Side-chain substitutions in a minibinder against 2-amino-4-hydroxy-6-hydroxymethyldihydropteridine pyrophosphokinase

The binder covered an exposed strand edge and a neighbouring hydrophobic loop on the target, a 2-amino-4-hydroxy-6-hydroxymethyldihydropteridine pyrophosphokinase from the Bacteroidota/Chlorobiota group. All structures and outcomes described here are a model's predictions, plausible but never checked by experiment.

Target sequence: MPLRTVLLSLGSNLEPRRERIHEAMTAIAAEILSDCRPSSLYETDPVGYTDQPAFINAALVGTTDLEPEEVHRRCKALEVRLGRTKRERWREREIDVDVILITDVVIGTDALEIPHPRMQERRFVLQPCAEVAPFMIHPILGRSVEDLLARCPDTSAVKVVDSPPVLSPHAHP

Starting binder, 67 residues: RKKPFRVYLKPVNYGELTLEERYDYVLEAAREKGEDDEEAIEKTDKIFERYYGREFEEMLRRRRRRR

Predicted starting complex, target first:
Amino acid sequence: MPLRTVLLSLGSNLEPRRERIHEAMTAIAAEILSDCRPSSLYETDPVGYTDQPAFINAALVGTTDLEPEEVHRRCKALEVRLGRTKRERWREREIDVDVILITDVVIGTDALEIPHPRMQERRFVLQPCAEVAPFMIHPILGRSVEDLLARCPDTSAVKVVDSPPVLSPHAHP
Amino acid sequence: RKKPFRVYLKPVNYGELTLEERYDYVLEAAREKGEDDEEAIEKTDKIFERYYGREFEEMLRRRRRRR
Repeated sequence: MPLRTVLLSLGSNLEPRRERIHEAMTAIAAEILSDCRPSSLYETDPVGYTDQPAFINAALVGTTDLEPEEVHRRCKALEVRLGRTKRERWREREIDVDVILITDVVIGTDALEIPHPRMQERRFVLQPCAEVAPFMIHPILGRSVEDLLARCPDTSAVKVVDSPPVLSPHAHP
Repeated sequence: RKKPFRVYLKPVNYGELTLEERYDYVLEAAREKGEDDEEAIEKTDKIFERYYGREFEEMLRRRRRRR
């Protein structure tokens, strides 16, 4: 694939949430994407009276010449590698890494949809994405990420809780 | 036999296109992948209907009336 911009969304609701996000971004920058720019870390209020802990959400934008399915495969492999503890097999520890957009790509497979099919309805996705990639265009909706955020029907509070992580000098060259 | 819908679009300013122009652009790219015309139309229609619903159906009706 020619060099393309990739926009990822990250989330964690199992402590240590911030560290999980930072570790995932560092691994992505080392193994998957080049020239990465991380968003701030955001905390989202629980929607509807769920008992789930609050999420920390973030976005990461970078470039790659990997095929879209390979980007997805590596992101999912990373979730497994970082989201499981060997000491507590039945206790879940989660990190989500989702592909949101890849420039000029439309994919609709059972395993992968690009653009992400619900990004336009999720403020916790759009707010961090608009920080790092406000002008990326959704090719089906014909709107930038910042325009999608302005129109987003989700009114859940999404608050900055930390500055963008400093990604290590181990970042992919 | 189940070919996934996988389309690489040529770079354009999608925000400057109308709904019908974006539809045509995605449909053209699906055709260039060697999909037969019926399959390309079906898959492109599914994607656009998911995002646009009635607005997309109205667009299709206007399109059919134009020859």

Binder residues 5 to 9 ran alongside the target's strand, forming backbone hydrogen bonds with its Gly108, Val106 and Asp104. The binder's two helices and its Tyr14 met the target loop from Ile137 to Gly142. Each mutant was made from, and compared with, the best design so far, called the parent sequence.

1. Next to the parent sequence, the mutant with Tyr8 to Leu and Tyr52 to Phe was predicted to bind about equally well. On the binder's strand, Tyr8 had hydrogen-bonded to target Glu67 and rested against Met1, Arg4, Pro68 and Val105, whereas leucine only grazed the target. In the second helix, Phe52 still lay against target Ile140 and Leu141 but lost tyrosine's hydrogen bonds to their backbone. Neither hydroxyl seemed essential, and the parent was kept.

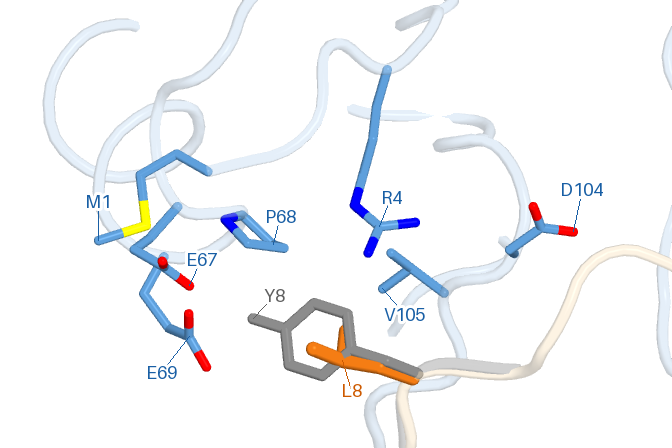
Tyr8 to Leu near target Arg4, Glu67 and Val105, with the old side chain gray, the new one orange and target residues blue. Dashes in these pictures mark polar contacts in a single prediction; a bond that most other predictions lack is treated as absent in the text.

2. Leu9 to Phe and Arg22 to Ala were evaluated together, and the computed binding was far weaker. Leu9, just past the binder's strand, had touched target Asp104 and Pro139. Arg22, in the first helix, had hydrogen-bonded to the backbone of target Ile140. The mutant could not be placed reliably on the target, and either substitution might have been responsible.

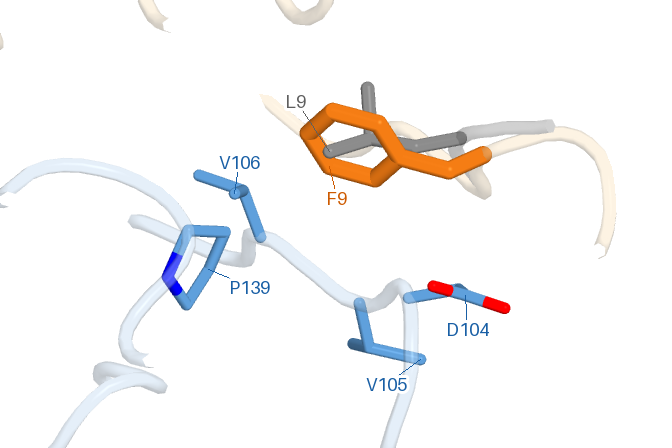
Leu9 to Phe among target Asp104, Val105, Val106 and Pro139.

3. Incorporating Gly15 to Ala was expected to boost affinity. This binder loop position only brushed target Ile137 and Gly142, before and after, so contacts did not explain the gain. Alanine allows fewer backbone conformations than glycine and may have steadied the loop. This mutant became the parent sequence.

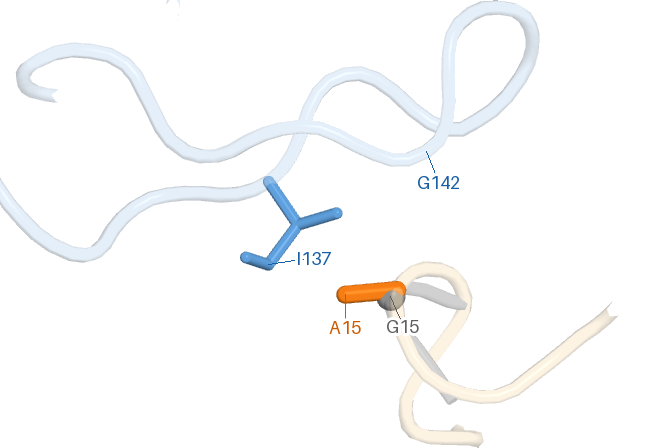
Gly15 to Ala beside target Ile137 and Gly142.

4. Compared with the parent, the Phe48 to Ile mutant bound far worse in the model. Phe48 had pressed on target Ile140 from the binder's second helix, and without it no dependable binding arrangement emerged. The smaller, branched isoleucine perhaps could not replace the ring against the target or within the binder's own fold.

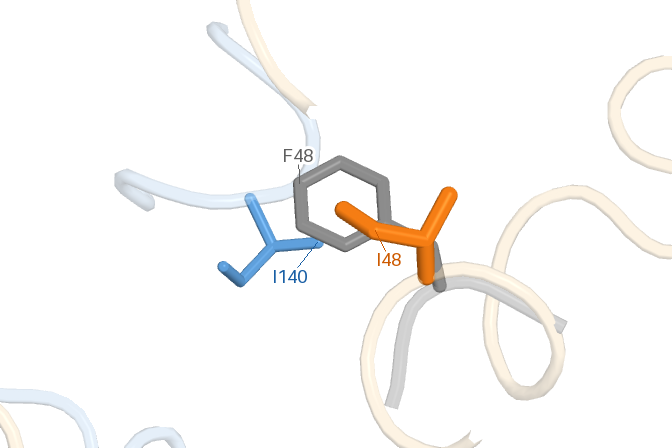
Phe48 to Ile next to target Ile140.

5. Leu9 to His and Lys10 to His were tested as a pair, and predicted binding was much weaker. Lys10 had scarcely reached target Asp104, while Leu9 lay against both Asp104 and Pro139. The modelled complex was too uncertain to interpret. A polar ring at position 9 was the likelier cause, though the pairing left this open.

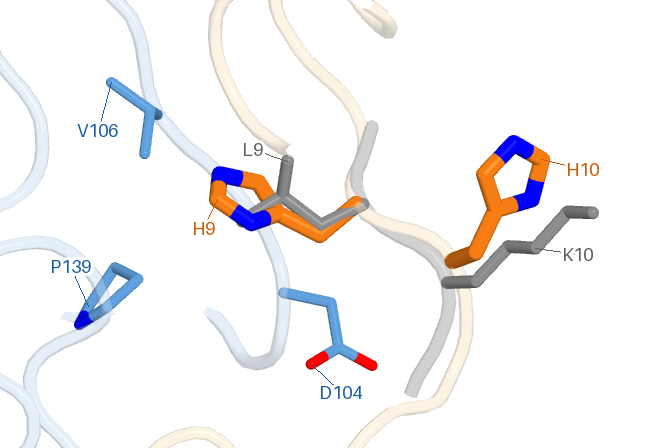
Leu9 to His and Lys10 to His near target Asp104, Val106 and Pro139.

6. Introducing Arg22 to Gln was predicted to reduce affinity sharply. Arginine had hydrogen-bonded to the backbone of target Ile140 and leaned on Gly142, but the shorter glutamine only skimmed that loop. Binder Tyr14 gained contact with target Gly142, and Leu9 lost contact with Pro139. The site appeared to need a donor with arginine's reach.

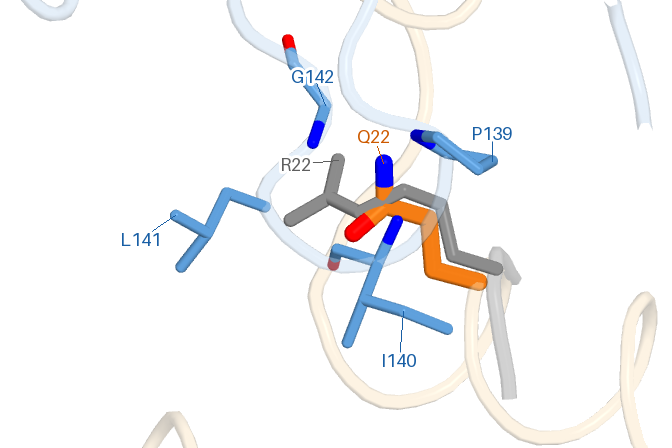
Arg22 to Gln facing target Pro139, Ile140, Leu141 and Gly142.

7. Relative to the parent, the Leu9 to Gln mutant was computed to bind far worse. It had no trustworthy position on the target. Glutamine is close to leucine in size, so the likely trouble was a polar amide in the largely nonpolar space near target Val106 and Pro139.

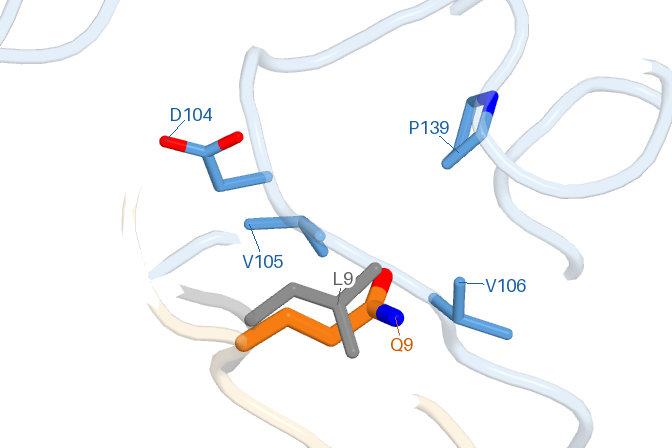
Leu9 to Gln near target Asp104, Val106 and Pro139.

8. Phe5 to Tyr was evaluated with Leu9 to Ile, and the modelled binding was much weaker. At the binder's N-terminal end, Tyr5 still touched target Gly108 but lost phenylalanine's backbone hydrogen bond to it and its contact with Val106. Ile9 kept the backbone bond to target Asp104, but packed against Val106 instead of Asp104 and Pro139. The pairing of the two strands seemed to have loosened, through either substitution or both.

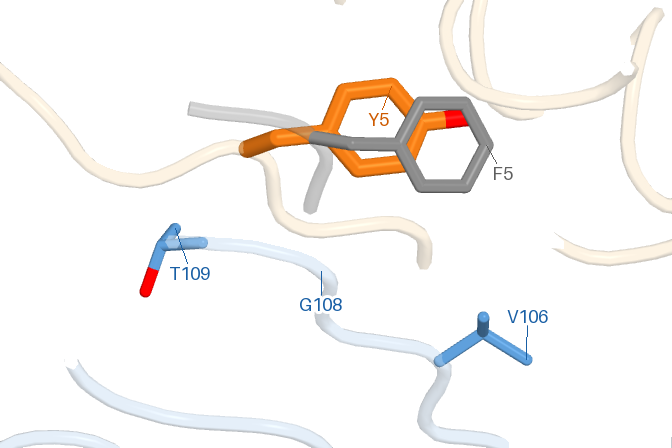
Phe5 to Tyr beside target Val106, Gly108 and Thr109.

9. Incorporating Ala15 to Ser was expected to leave affinity about the same. Like alanine, serine made only glancing contact with target Ile137 and Gly142. This fitted the idea that a small side chain, polar or not, steadied the binder's loop. The parent kept alanine.

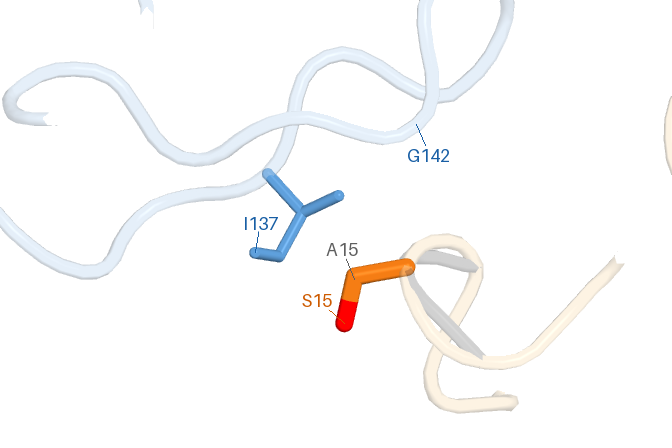
Ala15 to Ser beside target Ile137 and Gly142.

10. Next to the parent, the mutant with Leu9 to Phe alone was predicted to bind far worse. Phenylalanine preserved the backbone bond to target Asp104 and the packing against Asp104 and Pro139, and also reached Val105 and Val106. Touching more of the target therefore did not help. The ring may have crowded a space better shaped for leucine.

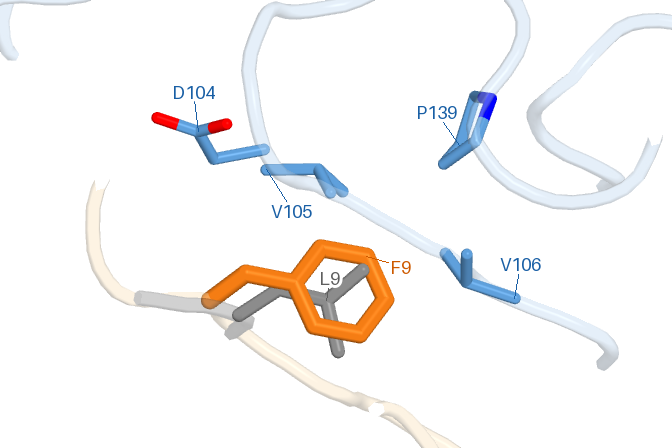
Leu9 to Phe among target Asp104, Val105, Val106 and Pro139.

11. Tyr8 to Met and Arg22 to Met were tested together, and the computed binding was far weaker. Met8 lost tyrosine's contacts with target Arg4 and Glu67. Met22 lay against target Pro139, Ile140 and Gly142 but could not replace arginine's hydrogen bond, and binder Leu9 lost contact with Pro139. Given the first and sixth mutants, position 22 was the more probable cause.

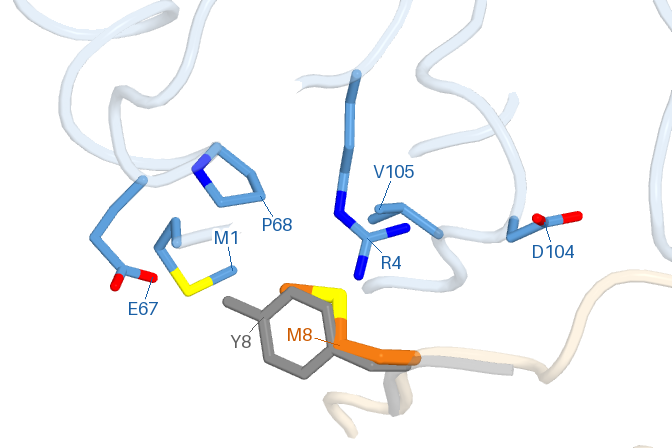
Tyr8 to Met near target Met1, Arg4, Glu67, Pro68 and Val105.

12. Introducing Arg22 to Phe was predicted to lower affinity greatly. The model found no convincing placement for this binder. A rigid, nonpolar ring offers no hydrogen bond to the backbone of target Ile140, which again suggested that arginine's polar tip mattered more than its bulk.

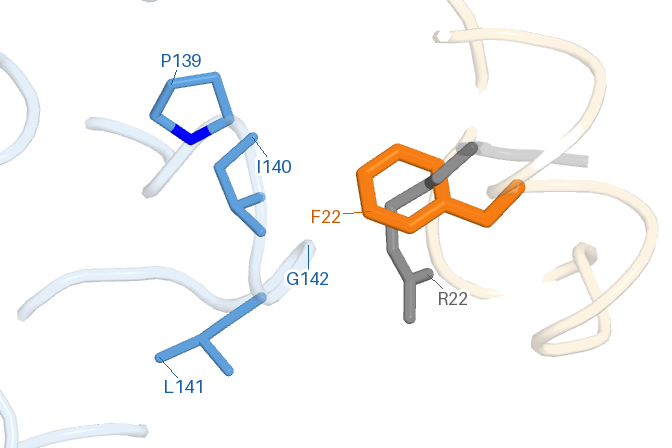
Arg22 to Phe facing target Pro139, Ile140, Leu141 and Gly142.

13. Compared with the parent, the mutant with Tyr8 to Arg and Leu9 to Gly bound much worse in the model. Its position on the target was uncertain. Arginine would bring a positive charge close to target Arg4, while glycine would remove leucine's packing and add flexibility at the end of the binder's strand. Either could have done the damage.

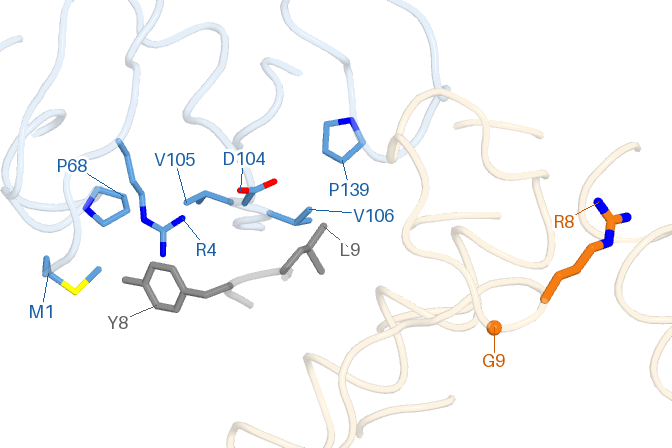
Tyr8 to Arg and Leu9 to Gly, laid onto the earlier design's pose, near target Arg4, Asp104, Val105 and Pro139.

14. Tyr8 to Phe and Tyr51 to Phe were evaluated together, and predicted binding was stronger. Phe8 gave up the hydrogen bond to target Glu67 but kept tyrosine's packing. In the second helix, Phe51 retained target Gln120, His138, Ile140 and Leu141 and added Pro115 and Pro117, although binder Leu9 lost contact with Pro139. Without a hydroxyl, ring 51 may have settled better against the prolines, but neither substitution was tested alone. Both entered the parent sequence.

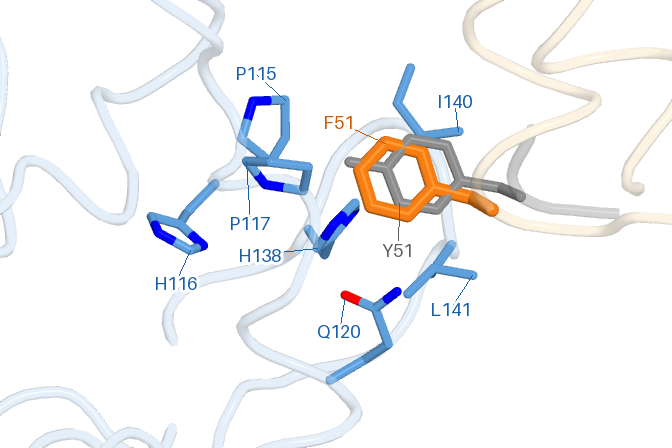
Tyr51 to Phe among target Pro115, Pro117, Gln120, His138, Ile140 and Leu141.

15. Incorporating Tyr14 to Met was expected to reduce affinity. From its binder loop, tyrosine had hydrogen-bonded to target Asp104 while lying against Ile137 and Pro139. Methionine kept only Pro139, and binder Pro11 lost contact with Asp104. Ring and hydroxyl together apparently bridged the two parts of the site, so tyrosine stayed.

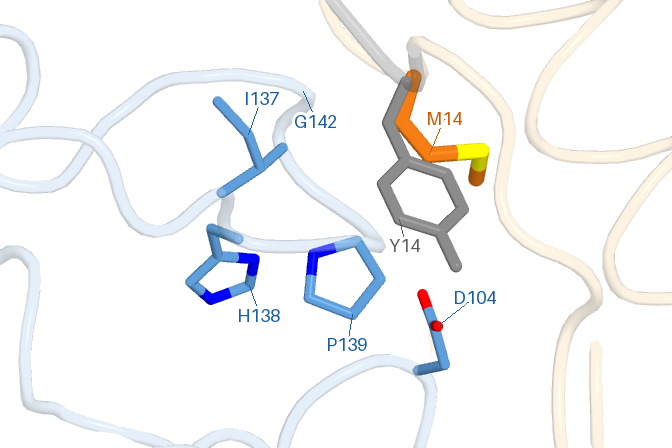
Tyr14 to Met near target Asp104, Ile137 and Pro139.

16. Next to the parent, the mutant with Glu35 to Ile and Tyr52 to His was computed to bind better. Loop position 35 had no lasting target contact with either residue. His52 kept the hydrogen bond to the backbone of target Ile140 and the packing against Leu141, but lost the bond to Leu141 and the packing against Ile140. Elsewhere, binder Leu9 gained contact with target Val106, and Lys43 hydrogen-bonded to the backbone of target Gly108. The binder may have shifted into a better fit, through either substitution. Both were kept.

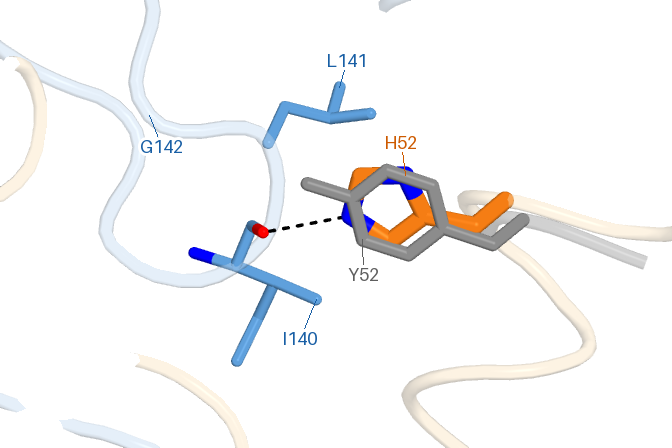
Tyr52 to His beside target Ile140, Leu141 and Gly142.

That last mutant was the best overall and was predicted to bind far better than the starting design, with a confidently modelled interface. It carried Tyr8 to Phe, Gly15 to Ala, Glu35 to Ile, Tyr51 to Phe and Tyr52 to His.

Final binder: RKKPFRVFLKPVNYAELTLEERYDYVLEAAREKGIDDEEAIEKTDKIFERFHGREFEEMLRRRRRRR

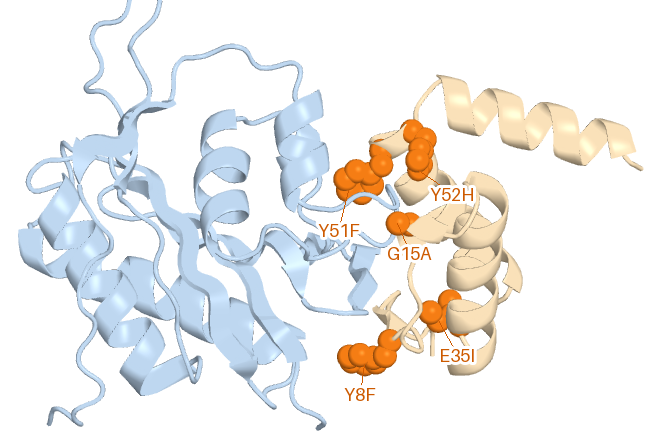
The final complex, with the target pale blue, the binder pale orange and the side chains that differ from the start as orange spheres.

Along the target's strand edge, the predictions favor backbone pairing through binder Phe5, Val7 and Leu9. Position 9 appears to need leucine, since every mutant that replaced it fared far worse. Position 8 seems more tolerant and suits a nonpolar ring. Binder Arg6 and Arg50 supply salt bridges, to target Glu67 and Glu69 and to target Glu113 respectively, though neither was varied.

Around the target's Ile140 loop, the predictions favor Arg22 as a long hydrogen-bond donor to the backbone, Phe48 for hydrophobic packing, and Tyr14 as a link to target Asp104. Alanine or serine is preferred to glycine at position 15. Phe51 and His52 fit well, though each arrived with a second substitution. The changes to avoid are polar or bulkier side chains at position 9, shorter or nonpolar ones at 22, and loss of the rings at 14 and 48.